Interviewer: The target is the hydrogenase maturation peptidase HycI from a Candidatus Bathyarchaeota archaeon: MAGLKLQLERWLRNVGRLVVLGVGNRMQGDDGAGVLVARRLSKLRLPEGVMVVEAGVSPENFTEKIVKFRPTHLLIVDAALFKAKPGSIRLFTIDRLGGVIFSTHRLPLTLLVDYLKHFIPNVEVRLLAIKPERVEWGEKPSAATLHAIDEAAKILAEILAEKFNF

The starting nanobody, numbered sequentially, is: QVQLVESGGGLVQAGGTLKLSCAASGSISGILSMAWYRQAPGKQRELVASIFSSGWEDYADSVKGRFTISKDNAENTLYLRMNSLKPEDTAVYYCKAFRRRGNTLTSYWGQGTQVTVSS

Computed backbone of the complex, before any changes:
Amino acid sequence: MAGLKLQLERWLRNVGRLVVLGVGNRMQGDDGAGVLVARRLSKLRLPEGVMVVEAGVSPENFTEKIVKFRPTHLLIVDAALFKAKPGSIRLFTIDRLGGVIFSTHRLPLTLLVDYLKHFIPNVEVRLLAIKPERVEWGEKPSAATLHAIDEAAKILAEILAEKFNF
Amino acid sequence: QVQLVESGGGLVQAGGTLKLSCAASGSISGILSMAWYRQAPGKQRELVASIFSSGWEDYADSVKGRFTISKDNAENTLYLRMNSLKPEDTAVYYCKAFRRRGNTLTSYWGQGTQVTVSS
Repeated sequence: MAGLKLQLERWLRNVGRLVVLGVGNRMQGDDGAGVLVARRLSKLRLPEGVMVVEAGVSPENFTEKIVKFRPTHLLIVDAALFKAKPGSIRLFTIDRLGGVIFSTHRLPLTLLVDYLKHFIPNVEVRLLAIKPERVEWGEKPSAATLHAIDEAAKILAEILAEKFNF
Repeated sequence: QVQLVESGGGLVQAGGTLKLSCAASGSISGILSMAWYRQAPGKQRELVASIFSSGWEDYADSVKGRFTISKDNAENTLYLRMNSLKPEDTAVYYCKAFRRRGNTLTSYWGQGTQVTVSS
């Protein structure tokens, strides 16, 4: 199995415009992982063809912004349940939700993606999933999740620099 | 649920103008966006114009500069003003609404209104 960076590089080979959508609840420990990855990326000087959104618990509030951007690729970053050690990072196609992986969001991500595809039908979508150790109110992310957040943000930053000639 | 009723279609000469209406009723809270689609004989239904909750409008390239989408929030009515009509604009025009309620996202179609543009 190719490493995460190589998988992302292959998926983004023909990228034009990329949206990175961070989802999750920062108040529930590891469930904030996707938002924290997006936050780290937002502190960088981003290329014109890249938009990073800290969507939090309400990604549906950003659908218009995403459609207006007209991405060729959409990367959703989220804490998700799948068979792996805590802190594992995996790249999934969105159709794997509900079978192999489970999201904790109010609006299922599959419905969000289906809605977006009515307006940007050719958008390529992937889920970057981080396996949580624990999800508890008021807690900081676990050490495993913090390491995964740092690793994901580093890999994404490297790919953005390479793909968009920054 | 949401009921959508289109009106305003008809026969018009090339170069002419029509204004379509789509009255929305029922449980209309939670509408994220509304759109006009059209289907010409023998062709697939295609998106013509969209309007989002912020008022942002988006148009298909084939109608940019000629068509204007708008919405009257007080009357819950979606409009499509069609100027400089061409025979290739001949189609059945459909109103669509996308509505979110809780963990569901549902779309609704009107029954359509015929627009015929003669040369």

Designer: All structures and binding effects here are computed, and none is measured experimentally.

Interviewer: What does L32I+W56F, in CDR1 and CDR2, do?

Designer: Predicted affinity falls sharply. In the starting design, Leu32 rests against target Tyr115, and Trp56 covers target Glu64, Val67 and Lys68. The mutant cannot be placed reliably. The smaller ring may cover too little of that helix, but the two substitutions cannot be judged separately. The starting design remains the current lead.

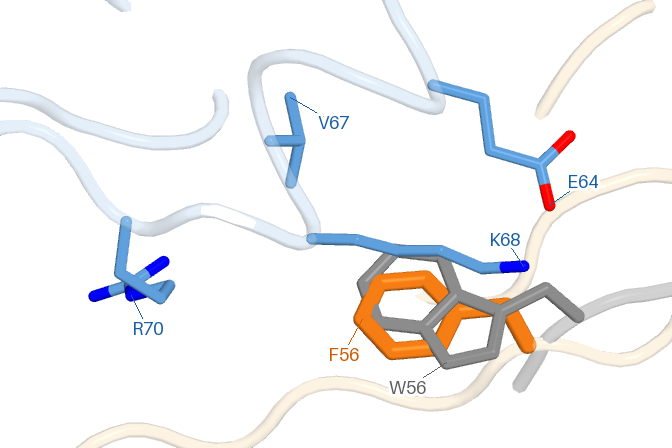
W56F near target Glu64, Val67, Lys68 and Arg70, with the old side chain gray, the new one orange and target residues blue. The close-ups each come from a single predicted structure, whose polar contacts are dashed; only those that persist from model to model count as bonds in the text.

Interviewer: And L32M+N103G, in CDR1 and CDR3?

Designer: This pair is predicted to improve binding and becomes the current lead. Met32 keeps the contact with target Tyr115, while Gly103, like the asparagine, only grazes target Arg106, Leu107, Pro108 and Leu111. Flexible methionine might fit better, or glycine might relax the loop, but the contacts do not tell us which substitution helps.

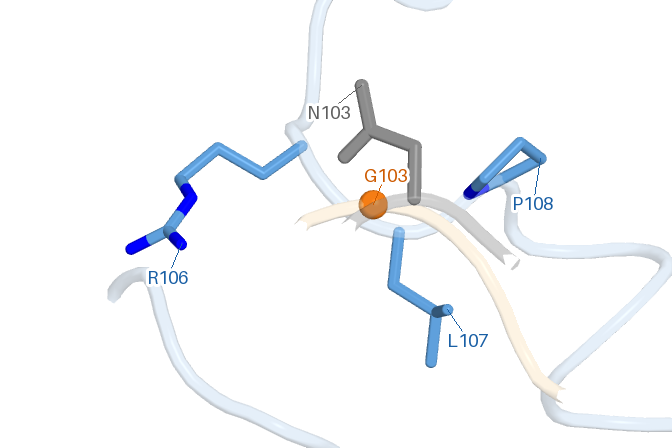
N103G beside target Arg106, Leu107 and Pro108.

Interviewer: How does L105I in CDR3 fare?

Designer: Predicted affinity rises, so Ile105 joins Met32 and Gly103 in the current lead. The leucine lies against target Leu107, Leu111 and Tyr115; isoleucine keeps Leu107 and Tyr115. Since a contact is lost, the benefit may come from how its branched shape suits this hydrophobic patch.

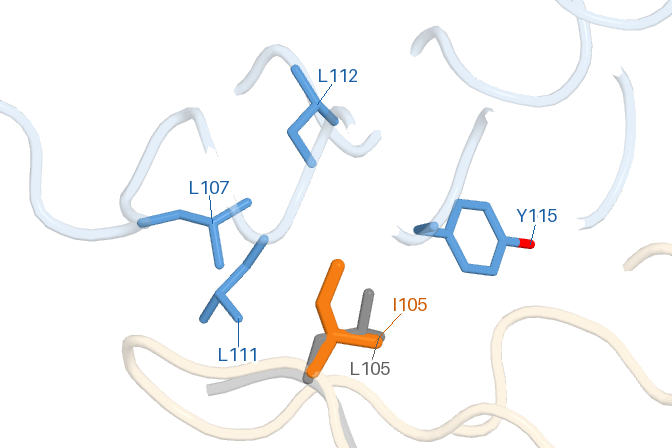
L105I among target Leu107, Leu111, Leu112 and Tyr115.

Interviewer: What about E57T in CDR2?

Designer: Predicted binding is essentially unchanged, and the current lead keeps Glu57. Neither residue touches the target consistently, which probably explains why removing the charge matters little.

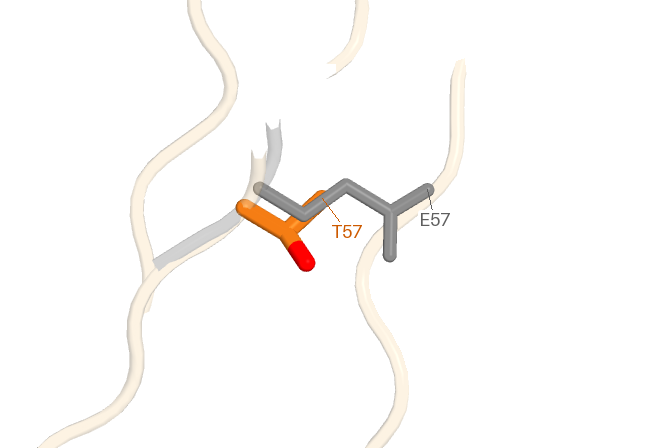
E57T, with no target residue close enough to show.

Interviewer: What happens with S54A in the same loop?

Designer: The modelled interface deteriorates, so Ser54 stays. Serine hydrogen-bonds to target Glu64. Alanine still bonds to it through the backbone, but has no hydroxyl to offer the carboxylate, a plausible cost. Binder Ile105 also loses contact with target Leu107.

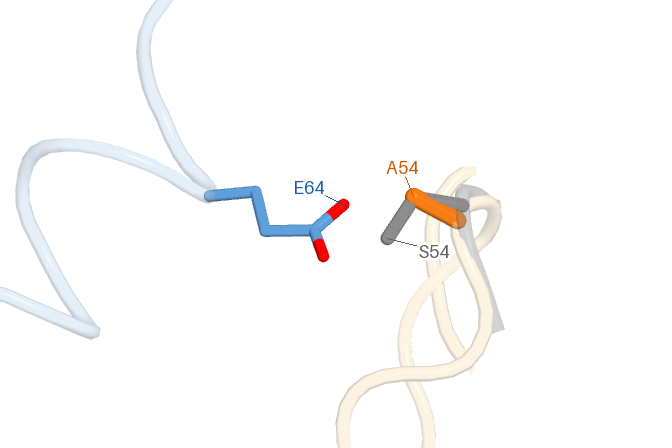
S54A next to target Glu64.

Interviewer: And G103L in CDR3?

Designer: It makes little difference to predicted affinity and is not kept. Leucine settles against target Arg106, where glycine only skims the surface, but the firmer contact brings no evident advantage.

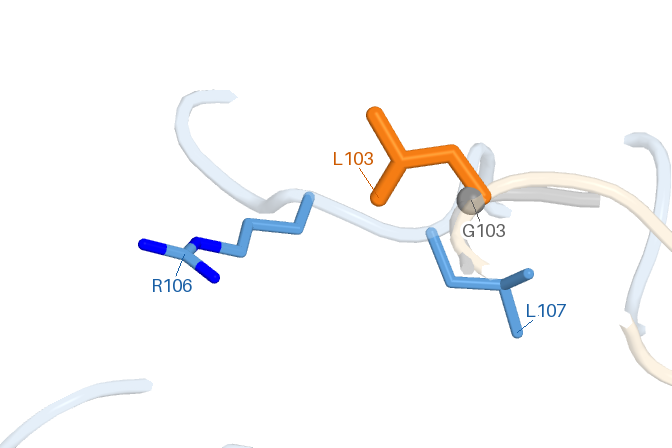
G103L beside target Arg106 and Leu107.

Interviewer: What does the neighboring substitution, T104S, do?

Designer: Predicted binding stays about level, and Thr104 remains. Both side chains merely brush target Leu107 and Leu111, so threonine's extra methyl group seems to contribute little.

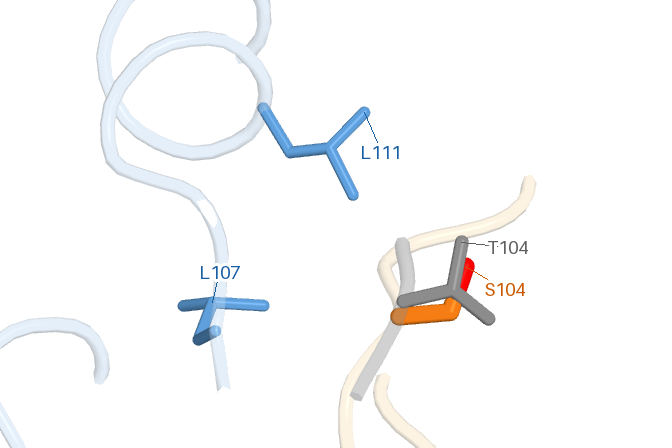
T104S near target Leu107 and Leu111.

Interviewer: How about S33Y+D58A, in CDR1 and CDR2?

Designer: The calculation strongly disfavors it, and it is dropped. In the current lead, Ser33 hydrogen-bonds to target Tyr115 and Asp58 forms a salt bridge with target Arg70. The mutant has no dependable binding geometry. Tyrosine may crowd the site and alanine cannot pair with a charge, but their separate effects are unresolved.

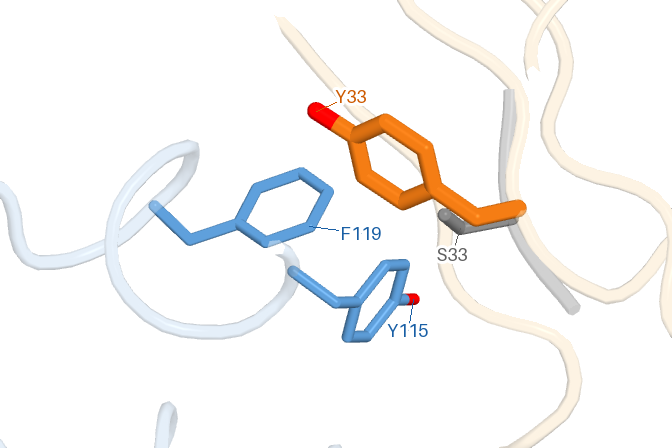
S33Y overlaid on the current lead's pose, with target Tyr115 and Phe119.

Interviewer: What comes of G103M?

Designer: Modelled affinity hardly moves, so glycine stays. Methionine reaches target Arg106 much as leucine does, again turning a glancing contact into a closer one without apparent benefit.

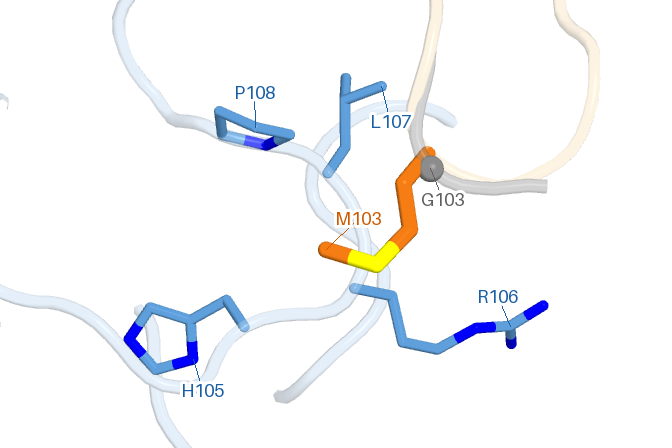
G103M alongside target His105, Arg106, Leu107 and Pro108.

Interviewer: And W56H+F98A, in CDR2 and CDR3?

Designer: Predicted binding is greatly reduced, and neither substitution is kept. Binder Trp56 spans target Glu64, Val67 and Lys68, while binder Phe98 nestles against target Tyr115, His118 and Phe119. Shrinking both probably removes packing from both helical stretches, although the mutant's placement is too uncertain to show this, and neither change can be singled out.

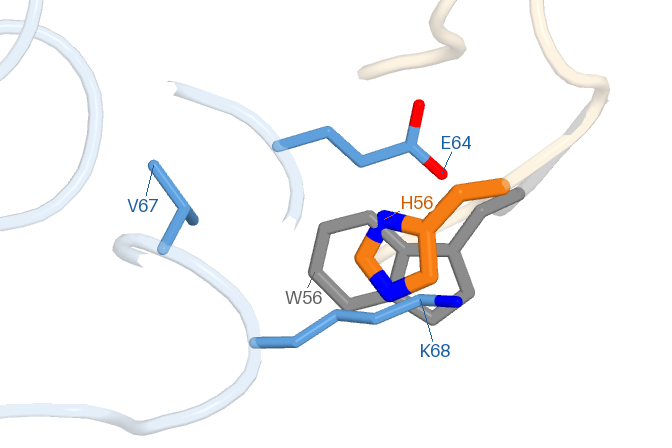
W56H superimposed on the current lead's pose, with target Glu64, Val67 and Lys68.

Interviewer: What does F52I in CDR2 do?

Designer: It is predicted to impair binding severely, so Phe52 stays. That ring links target Glu64 and Phe119, and with isoleucine no convincing complex emerges. A shorter, branched side chain may be unable to span the two.

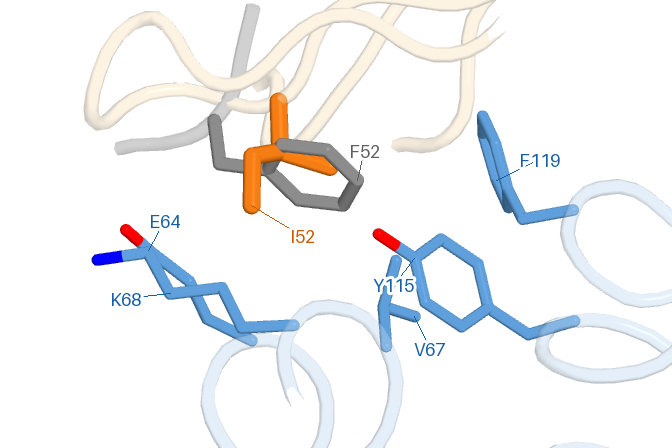
F52I amid target Glu64, Val67, Lys68, Tyr115 and Phe119.

Interviewer: How does F98L fare?

Designer: Predicted affinity falls steeply, and the current lead stands. Binder Phe98 meets the rings of target Tyr115, His118 and Phe119, whereas the leucine mutant finds no trustworthy position. Hydrophobicity alone appears insufficient here; the size and flat face of the ring probably matter.

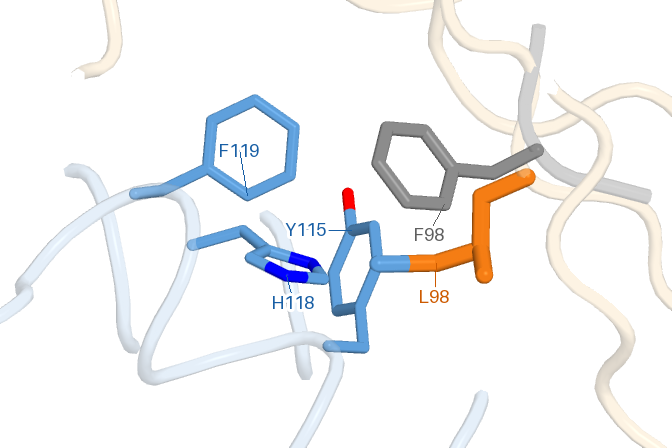
F98L facing target Tyr115, His118 and Phe119.

Interviewer: What about D58S in CDR2?

Designer: Predicted binding is reduced, so Asp58 is retained. Its salt bridge with target Arg70 becomes a hydrogen bond from serine, and binder Ile105 loses its contact with target Leu107. A neutral hydroxyl seems a poorer partner for arginine than a negative charge.

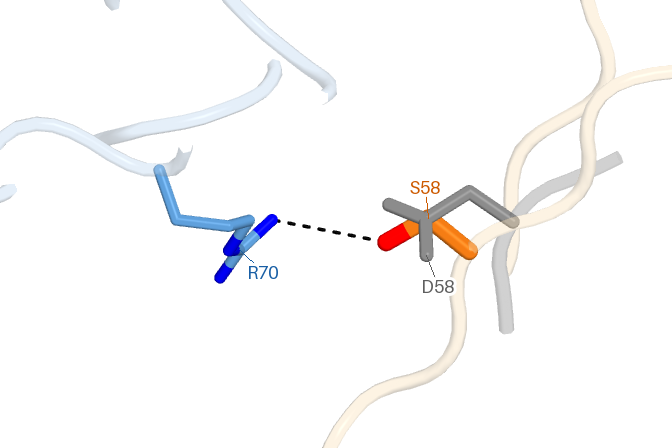
D58S opposite target Arg70.

Interviewer: And F98D in CDR3?

Designer: This mutant is heavily disfavored by the calculation and is set aside. Its contacts cannot be assigned with confidence. Aspartate removes the ring that meets target Tyr115, His118 and Phe119, and burying a charge among them would probably add a further cost.

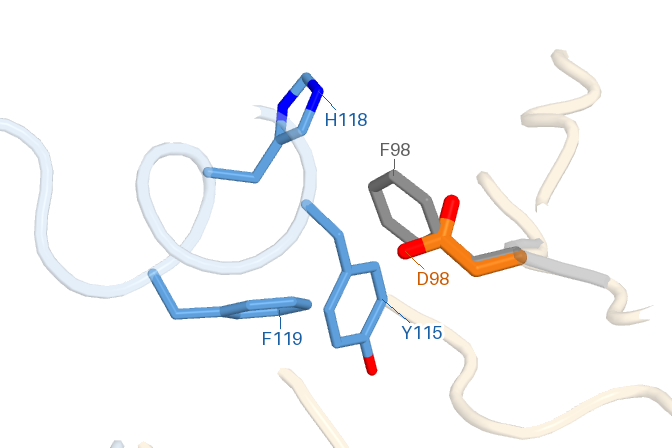
F98D laid onto the current lead's pose, with target Tyr115, His118 and Phe119.

Interviewer: What happens with R100K, also in CDR3?

Designer: Predicted binding is about the same, and Arg100 stays. Lysine preserves both the packing and the salt bridge with target Glu60, suggesting that either long, positive side chain serves. Binder Phe52 gains a contact with target Val67, without a net benefit.

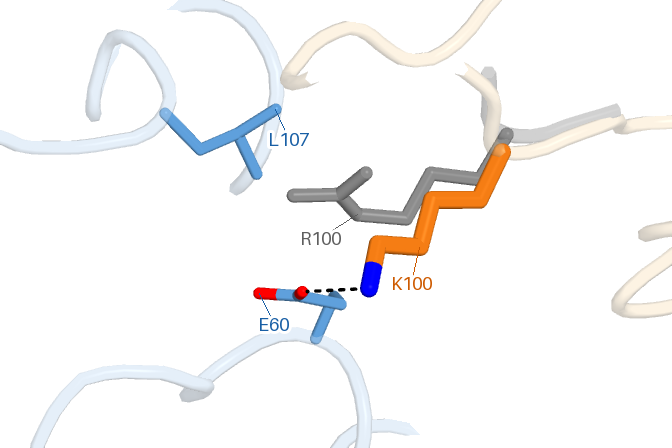
R100K near target Glu60 and Leu107.

Interviewer: How about F52M in CDR2?

Designer: Predicted affinity falls, so phenylalanine remains. Methionine keeps the contacts with target Glu64 and Phe119 and adds Val67, but binder Trp56 loses its contact with Glu64. Methionine's reach may explain why it costs less than isoleucine, while the ring may better support the adjacent tryptophan.

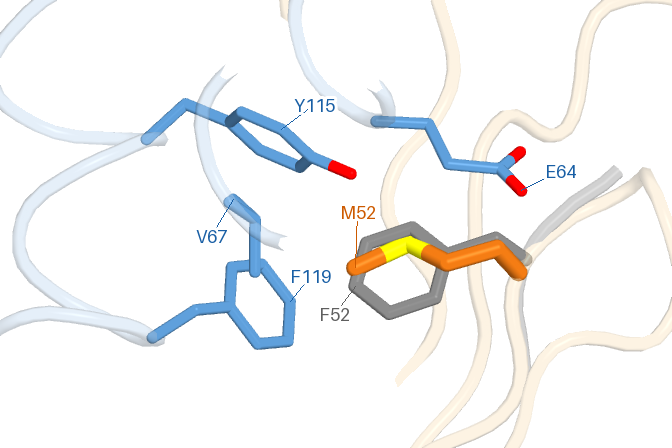
F52M among target Glu64, Val67, Tyr115 and Phe119.

Interviewer: What does S33G+T104K, in CDR1 and CDR3, do?

Designer: The modelled interface deteriorates drastically, and the pair is discarded. No reliable arrangement with the target is found. Glycine removes the hydroxyl of Ser33, a hydrogen-bond partner of target Tyr115, while lysine brings a charge where Thr104 lightly touches target Leu107 and Leu111. Either or both could be responsible.

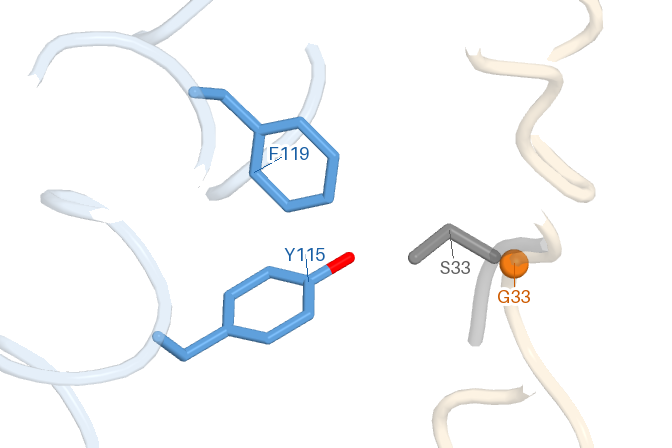
S33G overlaid on the current lead's pose, with target Tyr115 and Phe119.

Interviewer: And G103N in CDR3?

Designer: Predicted affinity is practically unchanged, so Gly103 stays. The restored asparagine leans on target Arg106, which glycine scarcely reaches. This reversal suggests that the earlier gain from L32M+N103G comes mainly from Met32.

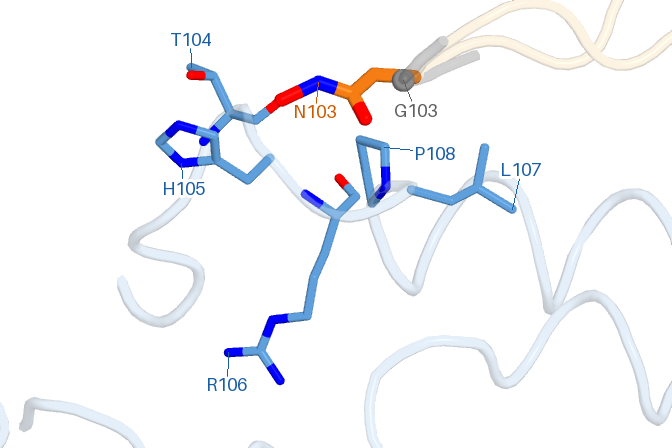
G103N beside the target stretch from Thr104 to Pro108.

Interviewer: Which design is best overall?

Designer: The one carrying L32M+N103G+L105I, whose predicted binding is far better than the starting nanobody's and whose interface is modelled with confidence: QVQLVESGGGLVQAGGTLKLSCAASGSISGIMSMAWYRQAPGKQRELVASIFSSGWEDYADSVKGRFTISKDNAENTLYLRMNSLKPEDTAVYYCKAFRRRGGTITSYWGQGTQVTVSS

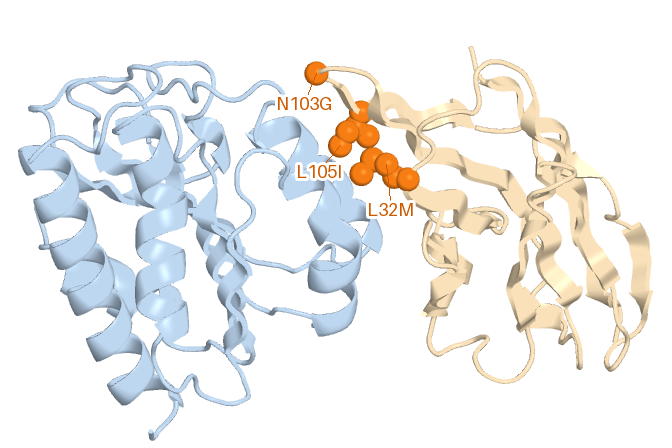
The final complex, with the target pale blue, the binder pale orange and the side chains that differ from the start as orange spheres.

Interviewer: What does this target want from a binder?

Designer: The predictions favor an aromatic core against the target's helices: binder Phe98 against Tyr115, His118 and Phe119, and binder Phe52 between Glu64 and Phe119. Binder Trp56 probably belongs to this core, though it changes only in paired substitutions. Binder Leu47, in the framework, and Ser50 also touch target Phe119 but are untested.

Around that core, they favor a negative charge at binder position 58 for target Arg70, a positive one at 100 for target Glu60, and serine at 54 for target Glu64. Keeping binder Ser33 for target Tyr115 looks prudent, again on paired evidence only. The predicted gains come from reshaping hydrophobic side chains beside that tyrosine, with methionine at 32 and isoleucine at 105.

The calculations argue against replacing the core rings with nonaromatic side chains or removing those polar partners. Binder position 103 accepts varied residues, and E57T and T104S are tolerated, but extra contact with target Arg106 brings no predicted gain.